User: How can a small helical binder fit a site where arginines and other polar side chains sit beside a greasy patch and exposed backbone? My target is a DeoR family transcriptional regulator from Flavonifractor.

Target: MPPSERRSEILRLLCKRRHETAINLATEFGVSERTIRNDLVILSCYYPIQVTWGRYGGVAHLPEWFHLENRMLSPKQEILLQKLKTALDGEELQVMNSILAQFALYWEYR

Starting minibinder, 69 residues: DRDDANQYEAMQFFINYMKDLLRKAPSYSREEKRENLAKLKNIYDEMSEEFKTPEIKRLYAETVKLYSQ

Here is the predicted structure of the unmutated complex.
């Protein structure tokens, strides 16, 4: 599973479970706890995920008020749209920003 | 190895996140700056010392200073 796809799945799991340990995520995805820690750093840049590190490799918490849209752009789709955005202005730029705000995982920080 | 490559990617994401905060600071309200600062500190305080390279430490200090105005 590609790293960006794994991170999208971690976010989806947190939207359902609201709490999860790094140990359990590492087991579920077949990666190290270090890999999960770094994934959570990336996700925390864009989403209200709080991580408290400790004995279980850390606990990730997502507040109940946060809800993810059912569909998100793939990393390749997002990269393409960011490239196309550089050629837009006016209303087309505003529409592109709305698309990225609604469907992109990392759009604010690309 | 793959774990090291993933950590390097995460470092690059965090660097870009801080650079973006620096660039966007003038467009944020006082409250938005406060919220962004709290999130930045939460991420930074929880990352391992191995992750905190001189570049990351420098950008963090610069960003905190700007957002604490």
């Amino acid at each position: 599973m590609p790293p960006s796809e794994r991170r999208s799945e971690i976010l989806r799991l947190l939207c359902k479970r609201r709490h999860e340990t790094a140990i359990n995520l590492a087991t579920e995805f077949g990666v190290s706890e270090r890999t999960i820690r770094n994934d959570l750093v990336i996700l925390s840049c864009y989403y209200p995920i709080q991580v408290t590190w400790g004995r279980y490799g850390g606990v990730a918490h997502l507040p109940e008020w946060f809800h993810l849209e059912n569909r998100m752009l793939s990393p390749k789709q997002e990269i393409l749209l960011q490239k196309l955005k550089t050629a837009l202005d006016g209303e087309e730029l505003q529409v592109m920003n709305s698309i990225l705000a609604q469907f992109a995982l990392y759009w604010e920080y690309r | 190895d793959r774990d090291d490559a993933n950590q390097y990617e995460a470092m690059q994401f965090f660097i870009n996140y801080m650079k973006d905060l620096l660039r966007k600071a003038p467009s944020y309200s006082r409250e938005e700056k406060r919220e962004n600062l709290a999130k930045l500190k939460n991420i930074y305080d929880e990352m391992s010392e191995e992750f905190k390279t001189p570049e990351i430490k420098r950008l963090y200090a610069e960003t905190v200073k700007l957002y604490s105005q």

Expert: It must cover the greasy surface while giving buried polar groups partners to replace water. Here the binder's first two helices lie against a target helix and the neighboring loops and strand. All structures and outcomes here are computed predictions, with no binding measurements behind them. Each round is built on, and compared with, the best design so far.

User: Would ordering glutamine 7 to glutamate with isoleucine 43 to valine give me a better binder?

Expert: In the binder's first helix, Gln7 hydrogen-bonds to target Arg34 and Asn38; in its second, Ile43 rests against target Ser44. The prediction is a far worse binder. No reliable bound arrangement emerges, so contacts cannot explain the loss, and neither mutation can be singled out.

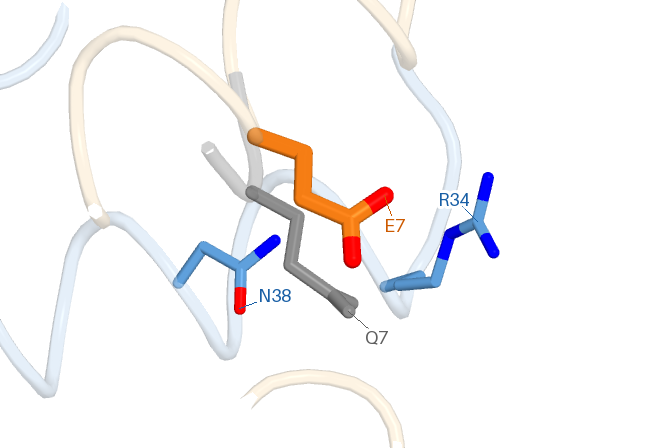
Glutamine 7 to glutamate near target Arg34 and Asn38, with the old side chain gray, the new one orange and target residues blue. Here and below, any dashes link polar atoms that lie close in one sampled model; only those that persist from model to model count as bonds in the text.

User: Does glutamate 46 to leucine compromise recognition of the target?

Expert: Glu46, in the binder's second helix, touches target Trp53 and makes a backbone hydrogen bond to it. Predicted recognition improves, and the mutation is kept. Leucine nestles among target Arg37, Leu40, Val41, Val51 and Trp53, while binder Glu9 and Ala10 gain contacts with target Ile42 and Val41, respectively. This largely nonpolar pocket probably suits a hydrocarbon better than a carboxylate, which is costly to strip of water.

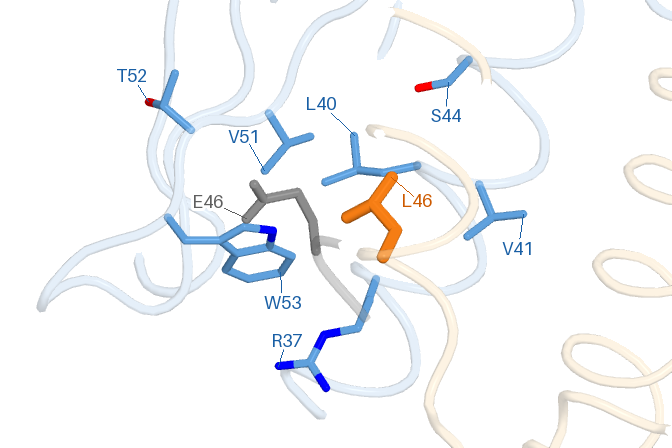
Glutamate 46 to leucine, with target Arg37, Leu40, Val41, Val51 and Trp53.

User: Up, down, or flat: binding after lysine 19 to valine and lysine 39 to tyrosine?

Expert: Binder Lys19, in the first helix, has no lasting target contact; Lys39, in the second, hydrogen-bonds to the backbone of target Ser44 and Tyr47. Predicted binding is flat, so neither mutation stays. Tyrosine lies against target Pro48 and Gln50, and binder Ile43 reaches target Cys45. The new packing may offset the lost hydrogen bonds.

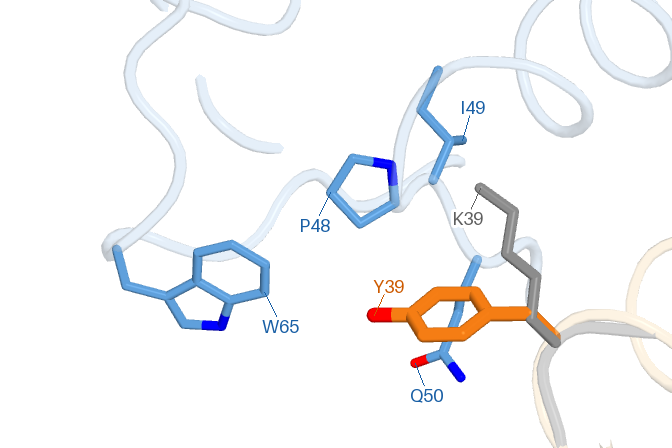
Lysine 39 to tyrosine near target Pro48 and Gln50, with the old binder overlaid on the new pose.

User: Do alanine 10 to leucine and arginine 23 to serine strengthen or weaken the complex?

Expert: Both lie in the binder's first helix, Ala10 against target Asn38, Val41 and Ile42, and Arg23 without a regular target partner. Together they greatly weaken the modelled complex and are dropped. The binder shifts, its leucine touches only target Ile42, and its Asp3 and Asn6 trade hydrogen bonds for other contacts. Added bulk might contribute, but so might losing the arginine.

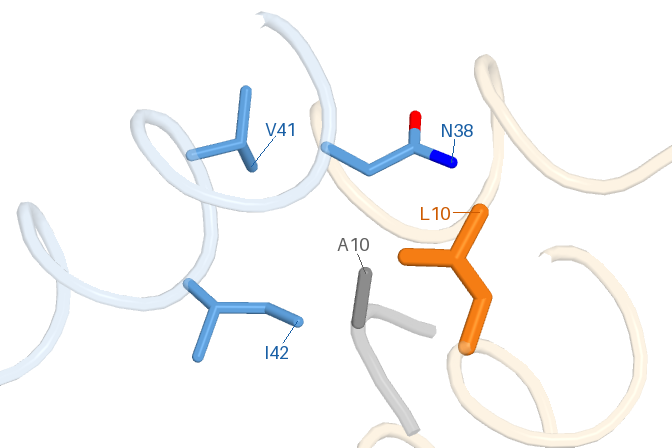
Alanine 10 to leucine, with target Asn38, Val41 and Ile42.

User: Suppose someone changes alanine 10 to tyrosine and asparagine 42 to arginine. Is that an upgrade?

Expert: Binder Ala10 has those same neighbors, while Asn42, in the second helix, hydrogen-bonds to the backbone of target Val51. Expect a large downgrade, with no dependable pose. The ring may crowd the target helix, or arginine may forfeit the backbone bond; this round cannot separate them.

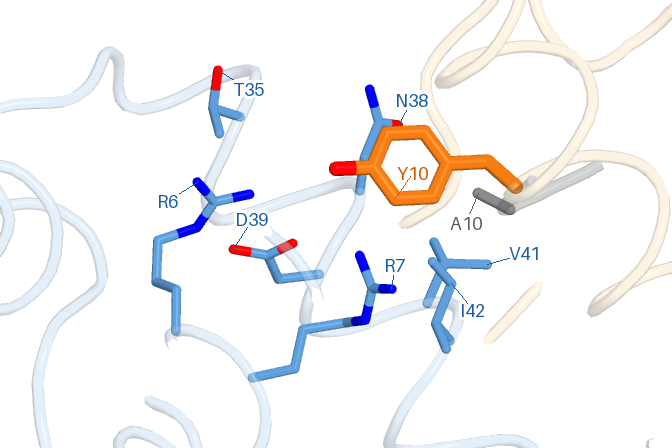
Alanine 10 to tyrosine, overlaid on the earlier pose near target Asn38, Asp39, Val41 and Ile42.

User: Does asparagine 16 to tyrosine improve affinity?

Expert: Asn16, in the binder's first helix, makes no persistent target contact. Predicted affinity drops, so asparagine stays. Tyrosine finds no partner either, leaving the loss unexplained by contacts.

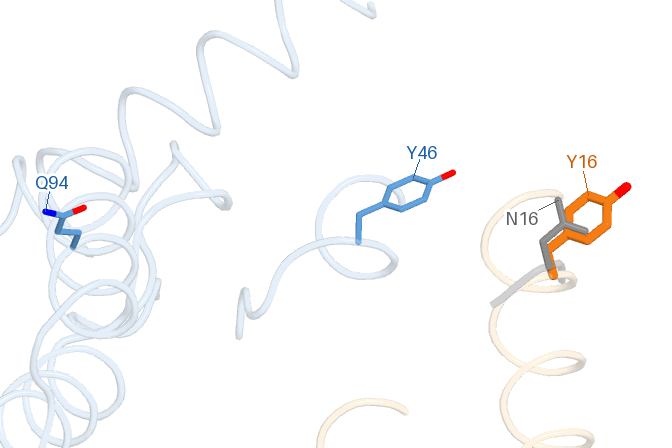
Asparagine 16 to tyrosine, with target Tyr46 and Gln94.

User: Would aspartate 1 to serine with tyrosine 28 to aspartate give me a better binder?

Expert: Both are binder loop residues with no sustained hold on the target. The prediction is a better binder, and both mutations carry forward. Neither replacement engages the target, so contacts reveal neither why the pair helps nor which one matters.

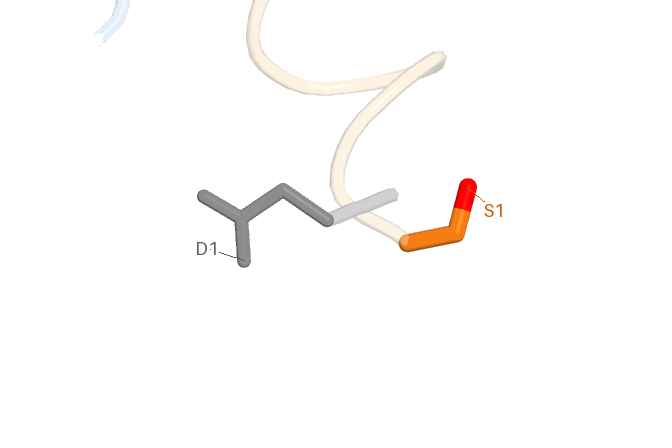
Aspartate 1 to serine, with the old binder overlaid on the new pose and no target residue close enough to draw.

User: Does phenylalanine 13 to valine compromise recognition?

Expert: Phe13, in the binder's first helix, contacts target Ile42, Tyr46, Trp107 and Tyr109. Recognition is predicted to improve, so valine joins the best design so far. It keeps target Ile42 and Tyr46, adds Cys45, and gives up Trp107 and Tyr109. A compact, branched side chain may sit more comfortably against the target helix.

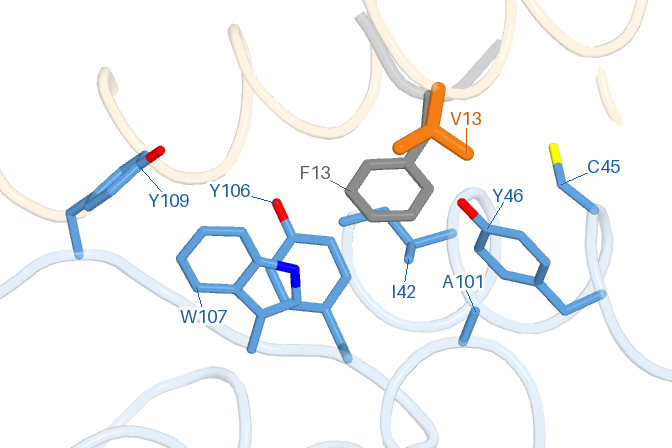
Phenylalanine 13 to valine, with target Ile42, Cys45, Tyr46, Trp107 and Tyr109.

User: Up, down, or flat after lysine 39 to glutamine and phenylalanine 51 to methionine?

Expert: Binder Lys39 bonds to the backbone of target Ser44 and Tyr47, and Phe51, in a binder loop, leans on target Arg34. Computed binding goes sharply down, and the pair is dropped. No trustworthy pose remains. Shorter, neutral glutamine may miss the backbone without supplying tyrosine's packing, though neither mutation is isolated.

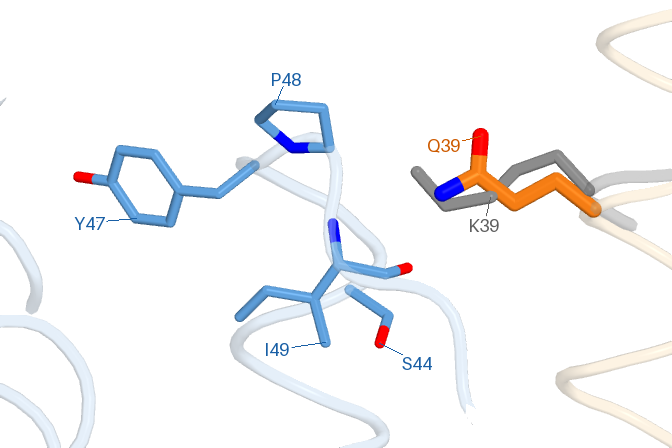
Lysine 39 to glutamine, overlaid on the earlier pose near target Ser44, Tyr47, Pro48 and Ile49.

User: Does alanine 10 to leucine alone strengthen or weaken the complex?

Expert: Binder Ala10 still meets target Asn38, Val41 and Ile42. The mutation is predicted to do neither, so alanine stays. Leucine keeps those neighbors, binder Asn6 loses its bond to target Asp39, and binder Phe51 moves from target Arg34 to Asn38. Since leucine fits here, its earlier failure may reflect the accompanying serine or the different background.

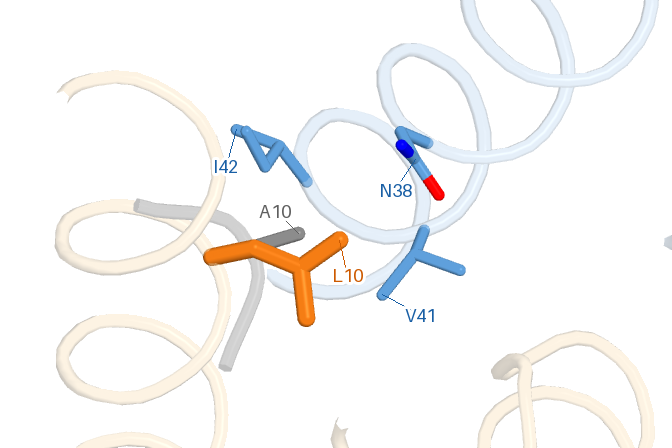
Alanine 10 to leucine beside target Asn38, Val41 and Ile42.

User: Would valine 13 to threonine with phenylalanine 51 to methionine be an upgrade?

Expert: Binder Val13 touches target Ile42, Cys45 and Tyr46, and binder Phe51 touches target Arg34. This is a predicted upgrade, and both are kept. Threonine, shaped like valine, retains its contacts; methionine settles on target Asn38; and binder Asp4 regains a salt bridge to target Arg34. Removing the ring may free that arginine to pair, but neither mutation can take sole credit.

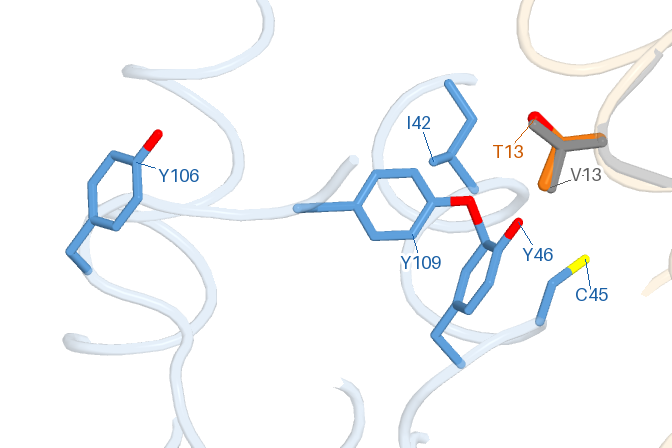
Valine 13 to threonine, with target Ile42, Cys45 and Tyr46.

User: Does aspartate 45 to tryptophan improve affinity?

Expert: Asp45, in the binder's second helix, only grazes target Trp53. Predicted affinity is steady, and aspartate stays. Tryptophan makes similarly faint contact, suggesting this position is too peripheral for a large ring to help.

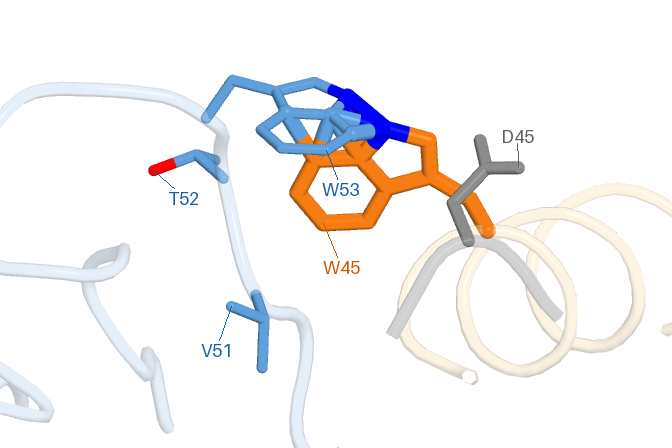
Aspartate 45 to tryptophan, with target Val51, Thr52 and Trp53.

User: Would ordering glutamine 7 to methionine with alanine 61 to glutamate give me a better binder?

Expert: Binder Gln7 now hydrogen-bonds to target Arg34 and rests on Asn38; Ala61, in the binder's third helix, lacks a target partner. Expect an equivalent binder, so neither is adopted. Methionine just brushes the same target residues, and glutamate makes no lasting contact. The glutamine's hydrogen bond seems dispensable here.

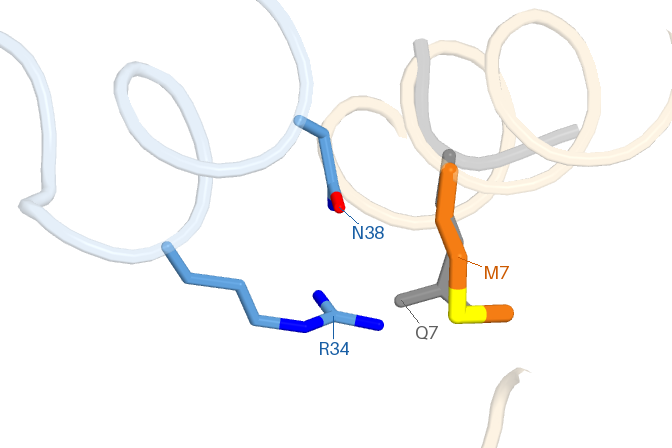
Glutamine 7 to methionine, with target Arg34 and Asn38.

User: Does glutamine 7 to glutamate alone compromise recognition?

Expert: Binder Gln7 again starts against target Arg34 and Asn38. Predicted recognition is unaffected, and glutamine stays. Glutamate forms a salt bridge with the arginine, perhaps only repaying the cost of shedding water and losing the asparagine contact. That casts suspicion on isoleucine 43 to valine in the first round, although the background has since changed.

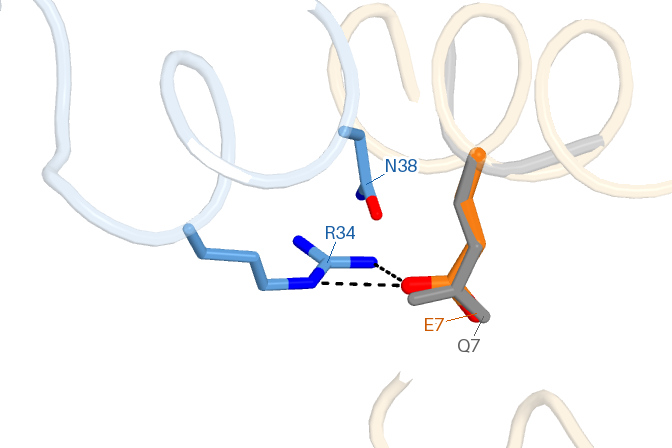
Glutamine 7 to glutamate near target Arg34 and Asn38, with the old binder overlaid on the new pose.

User: Up, down, or flat after alanine 10 to tyrosine alone?

Expert: Binder Ala10 sits against target Asn38, Val41 and Ile42. Predicted binding is far down, so alanine remains. Tyrosine hydrogen-bonds to target Asp39 but loses Val41, while binder Asp3, Asp4 and Asn6 lose their links to target Thr35, Arg34 and Arg7, respectively. The long, rigid ring probably disrupts this polar network from a spot that can accommodate leucine.

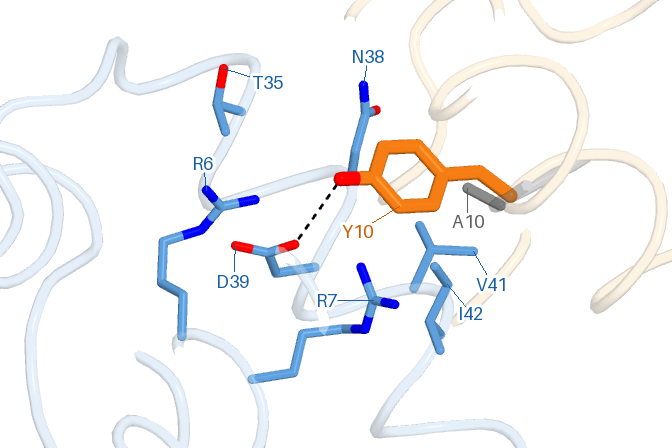
Alanine 10 to tyrosine, with target Arg7, Thr35, Asn38, Asp39, Val41 and Ile42.

User: Does threonine 13 to glutamate strengthen or weaken the complex?

Expert: Binder Thr13 contacts target Ile42, Cys45 and Tyr46. In the prediction it does neither, and threonine stays. Glutamate loses the cysteine, keeps the others and hydrogen-bonds to the tyrosine, possibly an even trade at a partly exposed position.

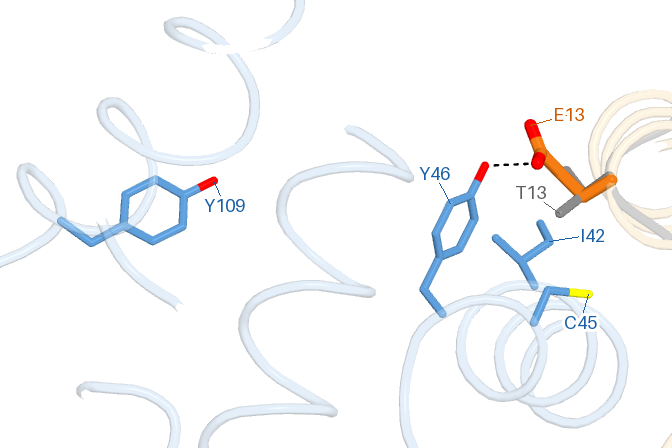
Threonine 13 to glutamate, with target Ile42, Cys45, Tyr46 and Tyr109.

User: Suppose someone changes tyrosine 17 to leucine. Is that an upgrade?

Expert: Tyr17, in the binder's first helix, lies against target Cys45. The predicted result is more of a wash, so tyrosine stays. Leucine covers the same cysteine, suggesting the ring is unnecessary. Binder Lys39 also exchanges its backbone bonds with target Ser44 and Tyr47 for a backbone bond and packing with Cys45.

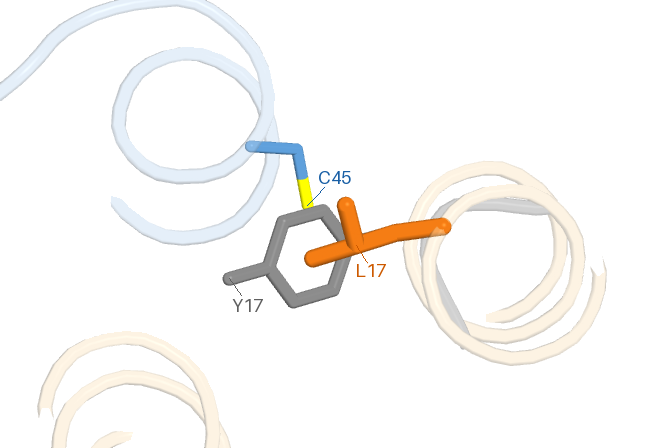
Tyrosine 17 to leucine, with target Cys45.

User: Which design ranks best overall?

Expert: The one combining aspartate 1 to serine, phenylalanine 13 to threonine, tyrosine 28 to aspartate, glutamate 46 to leucine and phenylalanine 51 to methionine. It is predicted to bind far better than the start, with a confidently modelled interface.

Its sequence: SRDDANQYEAMQTFINYMKDLLRKAPSDSREEKRENLAKLKNIYDLMSEEMKTPEIKRLYAETVKLYSQ

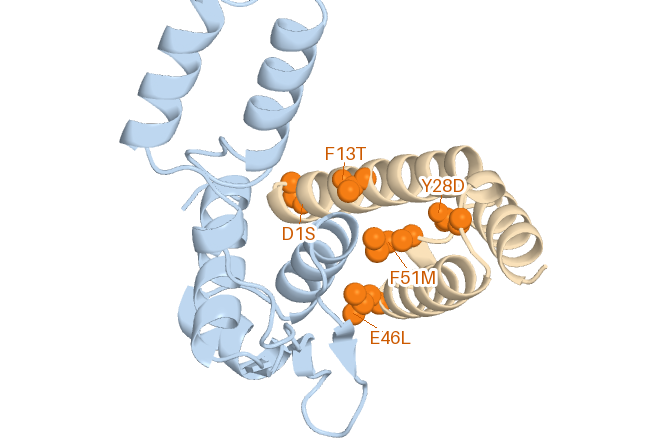
The final complex, with the target pale blue, the binder pale orange and side chains that differ from the start as orange spheres.

User: What does this target want from a binder?

Expert: The predictions favor leucine at binder position 46, in the nonpolar pocket of target Leu40, Val41, Val51 and Trp53. Along the first helix, they favor alanine at 10, with leucine tolerated in one background, and valine or threonine over phenylalanine at 13, where glutamate also serves. Position 17 accepts tyrosine or leucine, and 7 is permissive in the later designs.

Around that packing, the best model has binder Asp3 and Asp4 paired with target Arg34, binder Glu9 with target Arg7, and binder Asn6 with target Arg7, Thr35 and Asp39. Binder Lys39 and Asn42 hydrogen-bond to target backbone, while binder Ile43, Met47 and Met51 add packing.

The predictions argue against tyrosine at binder positions 10 and 16. They also suggest caution at 23, 39, 42 and 43, although those losses come only from paired mutations. Above all, they favor side chains that fit while preserving the polar network, since an added hydrogen bond or salt bridge does not by itself assure a gain.